# Antibody Fv swaps against the phosphocarrier protein HPr

The target is the phosphocarrier protein HPr from Bacillota.

Target sequence: MIERKVVLKNRTGLHARPASELVAFAKELPCRVYLEHNGKKAAADSILQLLALGAKEGSELVLSADGEGDKHSVEKLEAFLAILEG

Starting Fv, numbered sequentially along each chain: VH: QVQLQQSGPRLVRPSQTLSLTCAISGDSVTSDDVYWSWIRQSPSRGLEWLGRTYFVDRWANDYAVSVKSRITVNPDTSRNQFTLQLNSVTPEDTALYYCARELRGESLPGFYYFDYWGQGTLVTVSS VL: QSALTQPASVSGSPGQSITISCTGTSSNSLGRLKVNWYQQHPDKAPKVLLYEVSKRPSGVSSRFSGSKSGNTASLTISGLQAEDQADYHCSSVNRSFLRVFGGGTKLTVL

The two are predicted to dock like this:
Amino acid sequence: MIERKVVLKNRTGLHARPASELVAFAKELPCRVYLEHNGKKAAADSILQLLALGAKEGSELVLSADGEGDKHSVEKLEAFLAILEG
Amino acid sequence: QVQLQQSGPRLVRPSQTLSLTCAISGDSVTSDDVYWSWIRQSPSRGLEWLGRTYFVDRWANDYAVSVKSRITVNPDTSRNQFTLQLNSVTPEDTALYYCARELRGESLPGFYYFDYWGQGTLVTVSS
Amino acid sequence: QSALTQPASVSGSPGQSITISCTGTSSNSLGRLKVNWYQQHPDKAPKVLLYEVSKRPSGVSSRFSGSKSGNTASLTISGLQAEDQADYHCSSVNRSFLRVFGGGTKLTVL
Repeated sequence: MIERKVVLKNRTGLHARPASELVAFAKELPCRVYLEHNGKKAAADSILQLLALGAKEGSELVLSADGEGDKHSVEKLEAFLAILEG
Repeated sequence: QVQLQQSGPRLVRPSQTLSLTCAISGDSVTSDDVYWSWIRQSPSRGLEWLGRTYFVDRWANDYAVSVKSRITVNPDTSRNQFTLQLNSVTPEDTALYYCARELRGESLPGFYYFDYWGQGTLVTVSS
Repeated sequence: QSALTQPASVSGSPGQSITISCTGTSSNSLGRLKVNWYQQHPDKAPKVLLYEVSKRPSGVSSRFSGSKSGNTASLTISGLQAEDQADYHCSSVNRSFLRVFGGGTKLTVL
């Protein structure tokens, strides 16, 4: 079990295009990562769950994973979110 | 005071495998927050990153798309070194080869920089 | 073809300031990507000059400074000295976090 906090910095947050890019990246990770925002939790590889988060520019997200490769997966996703555009 | 010492042959024939070794002193190949990379330099392509190996909770590799089908970078924890193998070489693989350590930056995850480099090994691929 | 564009050469006189640019391409724009700078004297390995755009490792002169605005990072060398004559390489990552380099810039001190 590992957790990381990130602040979403791209202009449109997790709308359709950035969310679909995030899903594609997350599917390559060895462990499933979850994003939590305002009490809602979404799997990083689920487009519908990500869109439902309502995360916008400036939103604080908590990334979490539990399993083999969880640290590697969370670090990779944290890095990807830091450079997300759109 | 990390030092990277390279070794390996300087002449390789086409279709053979290029193999180089980078011995590490002053650090461990299993150190946290570092990558162990190979880079080459040629007049036609400048500096070209080839690939890396690193340890997080498991060994992992990333390889440049241009060489991904031919490259392997392996750690050797017992000798505290890492190796480059590049298969099926052609004269276009002639270059000055460097090993280097990438250290994780301070503010954002995923951003690293090369803080120590080996001395360089000029490898010629020729009949 | 480099993922980052640098001028092939720049020149300056001792004491002047010069700037070397490093620009992302349309297929690999910089955005929030960080840029590192490396100095390379003839027959020597590259040596880190700046990391994370503007940070200097211990032992690097404050004459070297960096900035980034939009799709372009810049290395500025103030108080140009003869020993600054070298090749300068910028580096970043693509969106898969694979390392990329610029084509390099030869600085001539006249």

All structures and binding effects here are computed predictions, not measurements.

## Step 1: heavy-chain Y54->E + light-chain L30->K + G31->K + R32->E

Q: Is the binder improved by these swaps?

A: It appears not; predicted binding worsens. Light-chain R32 hydrogen-bonds to the target backbone at K9 and L84, whereas glutamate only grazes target I83. Heavy-chain position 54 trades contact with target H72 for a negative charge near target E75. Either change could hurt, and the pose also shifts. The starting design remains the parent.

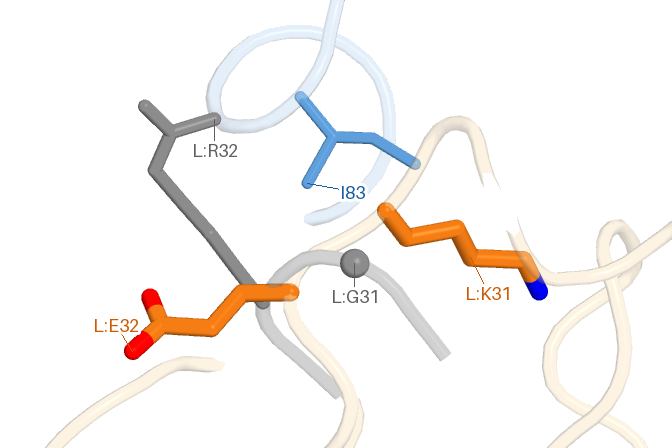
Light-chain R32->E + G31->K near target I83, with the old binder overlaid on the new pose, old side chains gray, new ones orange and target residues blue. Each close-up shows one of several predicted models, with close polar atoms joined by dashes; the description keeps to bonds found in a majority of the models.

## Step 2: heavy-chain A60->I + R104->E

Q: Does this pair leave affinity intact?

A: No, predicted affinity drops sharply, and the pair is discarded. In the parent, heavy-chain A60 brushes target H72 and heavy-chain R104 has no steady partner. Isoleucine may be too bulky there, but the variant cannot be placed reliably enough to tell.

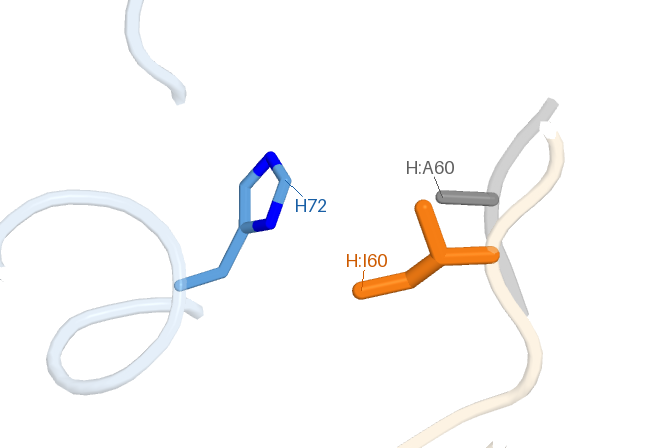
Heavy-chain A60->I beside target H72.

## Step 3: light-chain S96->M

Q: Does this swap bring about stronger binding than the parent's?

A: No; predicted binding roughly matches it. Serine has no lasting contact, while methionine reaches target F25. A flexible nonpolar side chain suits an aromatic ring, yet the contact brings no clear gain here, and serine stays.

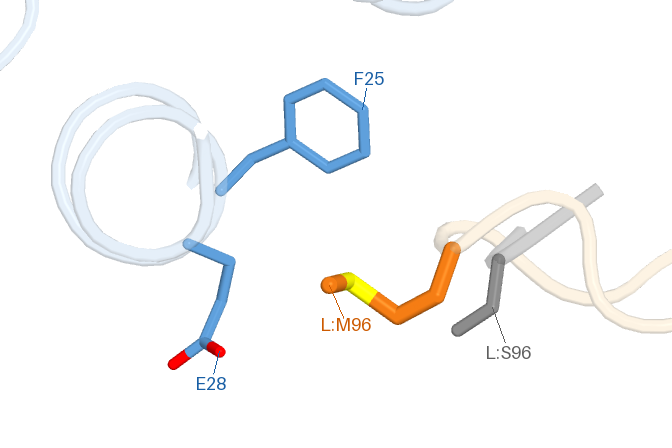
Light-chain S96->M with target F25 and E28.

## Step 4: heavy-chain W59->G

Q: Is this variant predicted to bind more strongly?

A: Yes, it appears to, and it becomes the parent. The tryptophan in CDR-H2 has no steady target contact; glycine lightly meets target P30 and E68. Around it, heavy-chain Y54 and V56 release target H72, while heavy-chain A60 settles against that histidine and heavy-chain D57 hydrogen-bonds to its backbone. Light-chain F97 also gains target F25. Removing the large ring may let the loop seat differently.

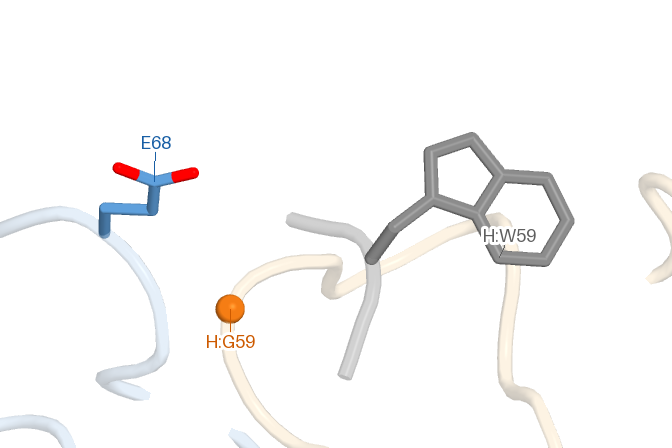
Heavy-chain W59->G near target E68, with the old binder overlaid on the new pose.

## Step 5: heavy-chain Y35->G + light-chain S96->D

Q: Might this variant be expected to bind more poorly?

A: No; predicted binding is similar. Heavy-chain Y35 gives up only faint contacts with target H72 and E75. Light-chain D96 hydrogen-bonds to target K76 through its own backbone, which needs no acidic side chain. Neither swap is kept.

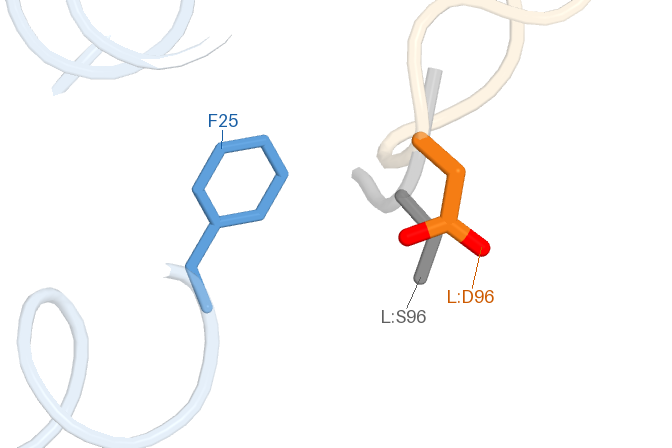
Light-chain S96->D beside target F25.

## Step 6: heavy-chain D57->Y + R58->K + G110->K + light-chain R95->K

Q: Is the binder improved by this combination?

A: It appears not; predicted binding worsens greatly, so the parent stands. Heavy-chain D57 normally hydrogen-bonds to the target backbone at G69 and H72, and heavy-chain G110 lies close to target E75 and A79. Larger residues could disrupt either spot, but no dependable structure emerges to show it.

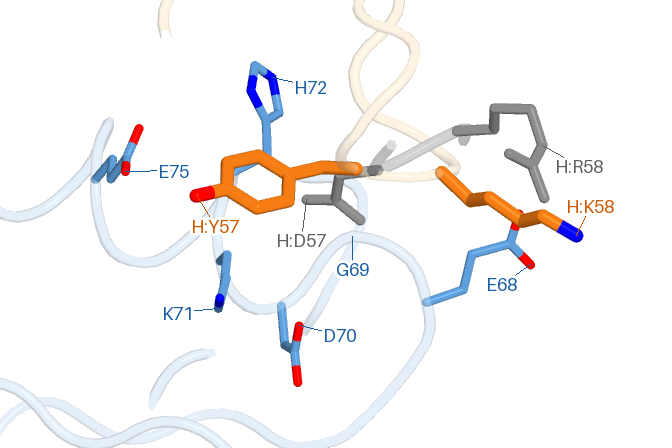
Heavy-chain D57->Y + R58->K with target E68 through H72 and E75.

## Step 7: heavy-chain R104->Y + light-chain R32->Y

Q: Does affinity survive these swaps?

A: No, computed affinity falls steeply, and both are dropped. In the parent, heavy-chain R104 forms a salt bridge with target E75, though it is also near target R4, and light-chain R32 rests against target I83. Tyrosine cannot form that bridge, but the variant's placement is uncertain and neither swap can be singled out.

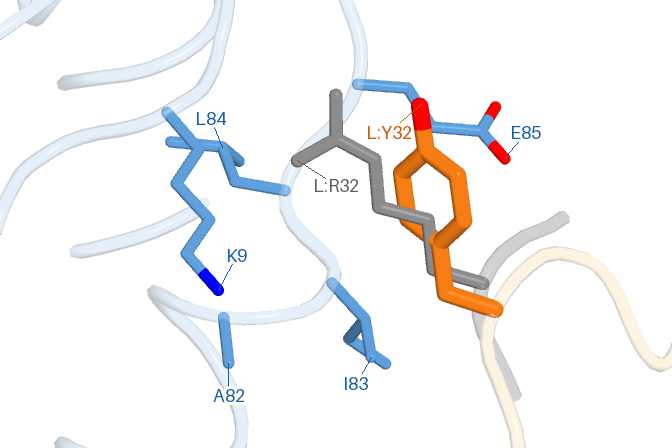
Light-chain R32->Y with target K9 and A82 through E85.

## Step 8: heavy-chain A60->G

Q: Does this swap bring about stronger binding than the parent's?

A: No, modelled binding weakens greatly, and this parent keeps its alanine. Heavy-chain A60 sits against target H72. Glycine removes a methyl group and may loosen the loop beside heavy-chain G59, although without a trustworthy pose the cause stays open.

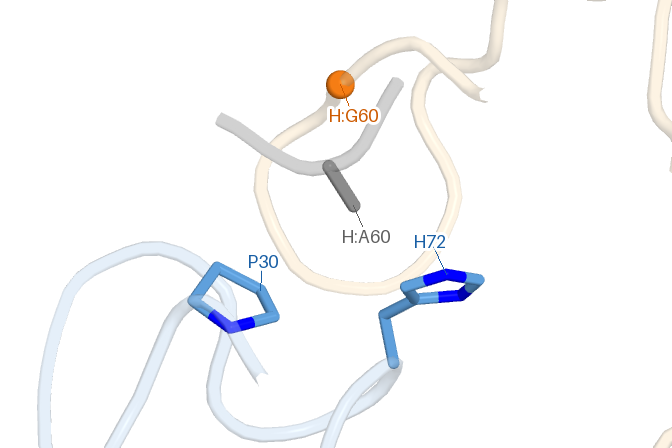
Heavy-chain A60->G near target P30 and H72, with the variant overlaid on the parent's pose.

## Step 9: heavy-chain Y54->H + R104->K + light-chain N28->G + S96->M

Q: Is this variant predicted to bind more strongly?

A: Yes, far more strongly, and it becomes the parent. Light-chain M96 lies against target F25 and E28 and hydrogen-bonds through its backbone to target K76, where serine made only glancing contact. The other new residues have no steady contacts. Heavy-chain position 54 loses a light touch on target K71, and heavy-chain position 104 loses both its bridge to target E75 and a likely repulsion from target R4. Methionine is the visible gain, but it was neutral alone in step 3, so it may need the accompanying swaps or heavy-chain G59.

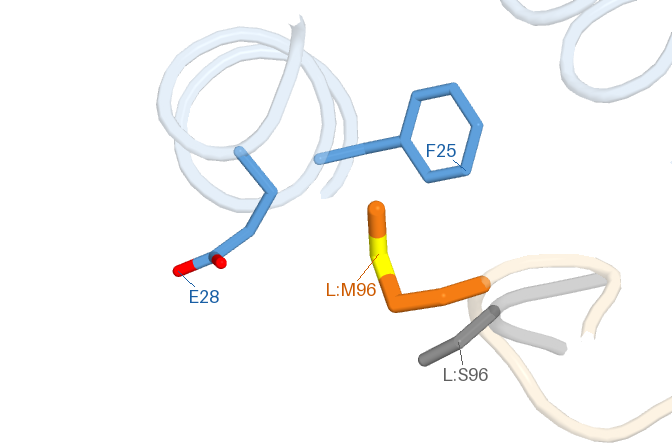
Light-chain S96->M with target F25 and E28.

## Step 10: light-chain F97->N

Q: Might this variant be expected to bind more poorly?

A: Yes, poorer binding is expected, so phenylalanine stays. Its ring, in CDR-L3, covers target F25, A79, F80 and I83, a nonpolar patch on the helices. The smaller, polar asparagine meets target K76 instead, and heavy-chain P109 and F111 lose target A79 and I83, respectively. New contacts elsewhere, including a salt bridge from heavy-chain K104 to target E75, apparently do not compensate.

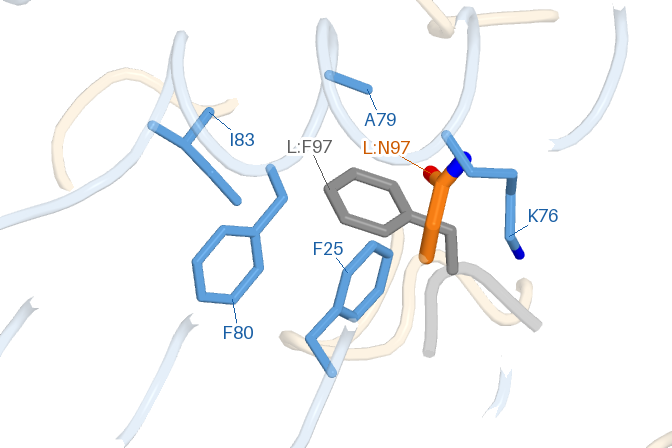
Light-chain F97->N among target F25, K76, A79, F80 and I83.

## Step 11: heavy-chain G59->H + F111->Q

Q: Is the binder improved by this pair?

A: It appears not; predicted binding hardly changes, and the parent stands. Histidine gains contact with target E68 and G69, while glutamine loses the phenylalanine's hold on target I83. Heavy-chain D57 and A60 also release target H72. Gains and losses may cancel.

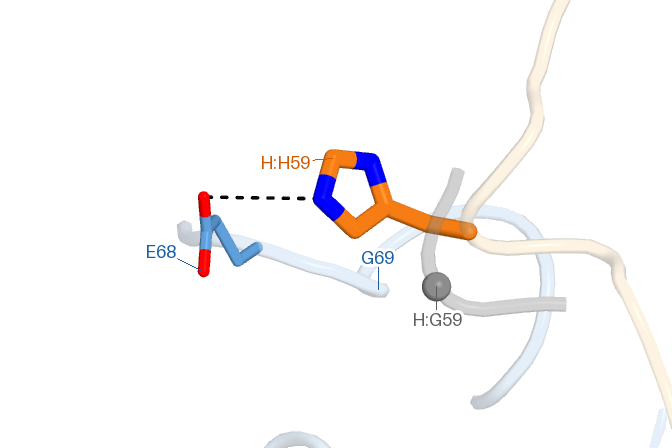
Heavy-chain G59->H beside target E68 and G69.

## Step 12: light-chain G31->S + M96->A

Q: Do these swaps leave affinity intact?

A: No, predicted affinity drops, and neither is kept. Light-chain position 31 skims target E85 either way. Alanine retains the backbone hydrogen bond to target K76 but loses target F25 and E28, suggesting that methionine's reach matters. Heavy-chain F111 also slips off target I83.

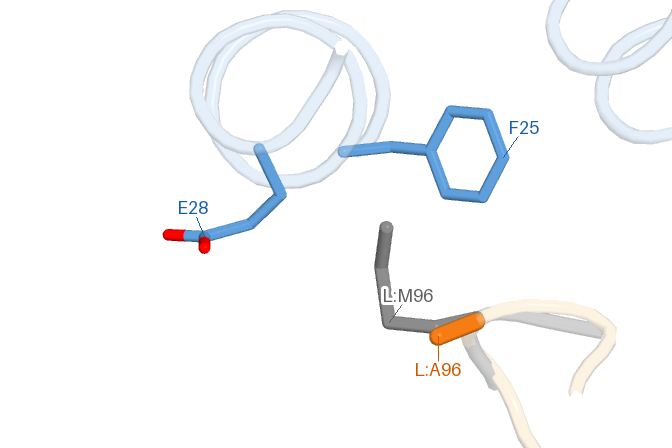
Light-chain M96->A with target F25 and E28.

## Step 13: heavy-chain H54->Y + G59->W + light-chain N94->D + M96->S

Q: Does this set bring about stronger binding than the parent's?

A: No, computed binding weakens greatly, and the set is discarded. CDR-H2 returns toward its starting arrangement: heavy-chain Y54 regains target H72, while heavy-chain D57 and A60 lose it. Light-chain S96 merely grazes target F25, and light-chain position 94 stays out of contact. Undoing the earlier changes in both loops plausibly explains the loss.

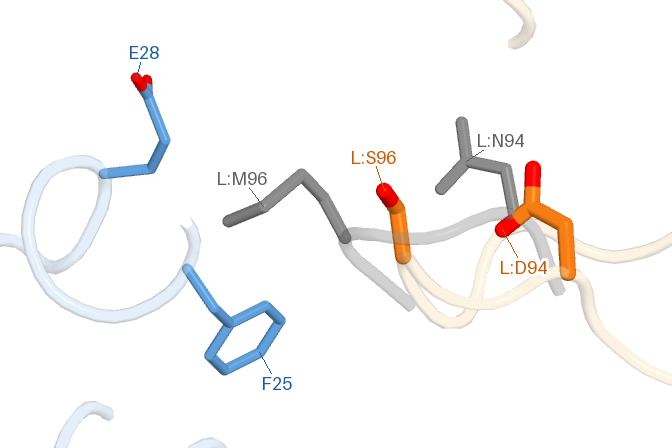
Light-chain M96->S + N94->D with target F25 and E28.

## Step 14: heavy-chain Y35->E + A60->G

Q: Is this variant predicted to bind more strongly?

A: Yes, it appears to, and it becomes the parent. Heavy-chain G60 replaces alanine's packing with a hydrogen bond from its backbone to target H72. Heavy-chain E35 replaces faint contacts with a like charge near target E75, which does not explain a gain. The same glycine swap fared badly in step 8, so its effect seems to depend on the glutamate or on the swaps from step 9.

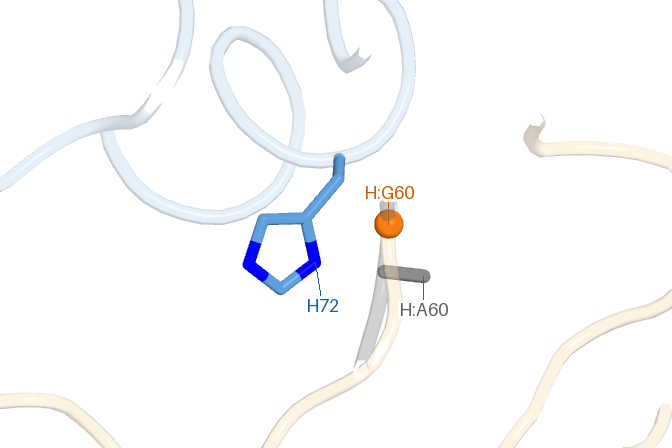
Heavy-chain A60->G beside target H72.

## Step 15: heavy-chain G59->W + light-chain M96->A

Q: Might this variant be expected to bind more poorly?

A: Yes, much poorer binding is expected, and the parent stands. Tryptophan again finds no steady partner, and heavy-chain R52 and D57 lose their hydrogen bonds to target H72. Alanine loses target E28 and K76 and only brushes target F25. Both swaps probably contribute.

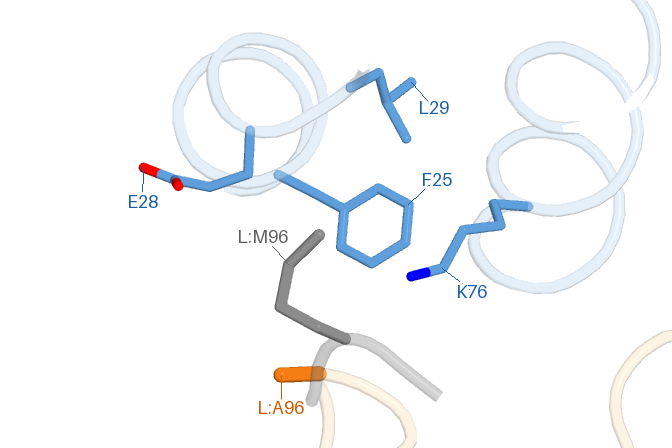
Light-chain M96->A with target F25, E28, L29 and K76.

## Step 16: heavy-chain L103->K

Q: Is the binder improved by this swap?

A: It appears not; predicted binding is about the same. Neither residue at this CDR-H3 position engages the target steadily, so the added charge seems to have no partner. Leucine stays.

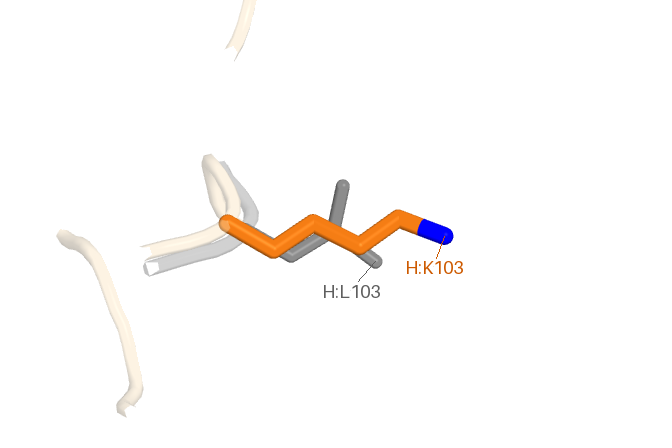
Heavy-chain L103->K, with no target residue near enough to draw.

## Step 17: heavy-chain R52->M + D57->L + R58->Y + F111->W

Q: Does this combination leave affinity intact?

A: No, modelled affinity drops sharply, and the swaps are dropped. Methionine and leucine cannot replace the hydrogen bonds that heavy-chain R52 and D57 make to target H72. Heavy-chain Y58 lies against target G69 and D70 but loses the backbone pairing with G69. Heavy-chain W111 leaves target I83 for a slight contact with target A79. Lost hydrogen bonding is a likely cause, though it is not isolated.

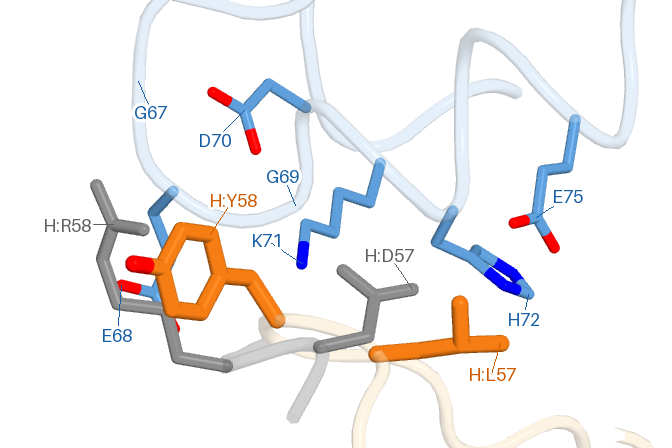
Heavy-chain R58->Y + D57->L with target G67 through H72 and E75.

## Step 18: heavy-chain V29->I

Q: Does this swap bring about stronger binding than the parent's?

A: No; predicted binding is comparable. This conservative CDR-H1 change involves no steady target contact before or after, and valine stays.

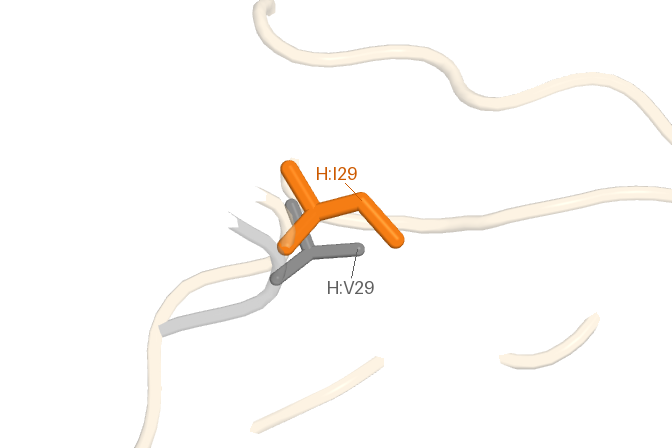
Heavy-chain V29->I, with no target residue near enough to draw.

## The resulting design

The best design is the parent from step 14, predicted to bind far better than the start. It carries heavy-chain Y35->E + Y54->H + W59->G + A60->G + R104->K and light-chain N28->G + S96->M.

Final sequence: VH: QVQLQQSGPRLVRPSQTLSLTCAISGDSVTSDDVEWSWIRQSPSRGLEWLGRTHFVDRGGNDYAVSVKSRITVNPDTSRNQFTLQLNSVTPEDTALYYCARELKGESLPGFYYFDYWGQGTLVTVSS VL: QSALTQPASVSGSPGQSITISCTGTSSGSLGRLKVNWYQQHPDKAPKVLLYEVSKRPSGVSSRFSGSKSGNTASLTISGLQAEDQADYHCSSVNRMFLRVFGGGTKLTVL

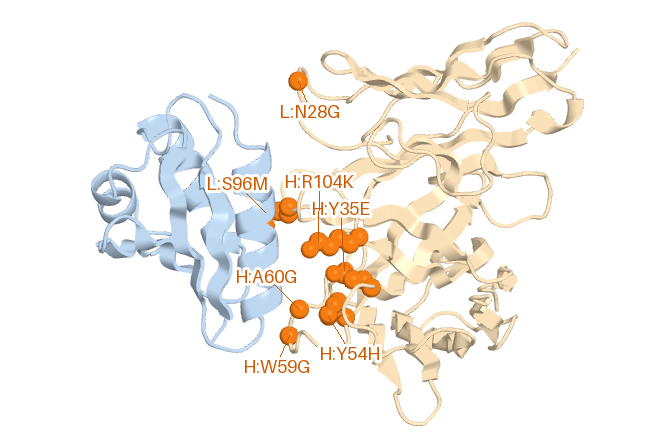
The whole final complex, with the target pale blue, the binder pale orange and side chains that differ from the start as orange spheres.

## What HPr wants from a binder

The predictions favor sizeable nonpolar side chains over target F25, A79, F80 and I83. Light-chain F97 has the most direct support, and light-chain M96 extends the cover toward target E28. Heavy-chain P109 and F111 flank this patch, while light-chain R32 hydrogen-bonds to the target backbone at L84.

Around target G69 and H72, they favor hydrogen bonding from heavy-chain R52 and D57 and the backbones of heavy-chain R58 and G60, with glycine at heavy-chain position 59, where histidine also appears tolerated. Salt bridges from heavy-chain D32 to target K71 and heavy-chain D62 to target K76 complete this region, though neither is tested by a swap.

They disfavor tryptophan at heavy-chain position 59, asparagine at light-chain position 97, and combinations that shorten light-chain M96 or replace heavy-chain D57 or light-chain R32. Heavy-chain G60 and light-chain M96 accompany gains only alongside other swaps, so each is best judged in the design that will carry it.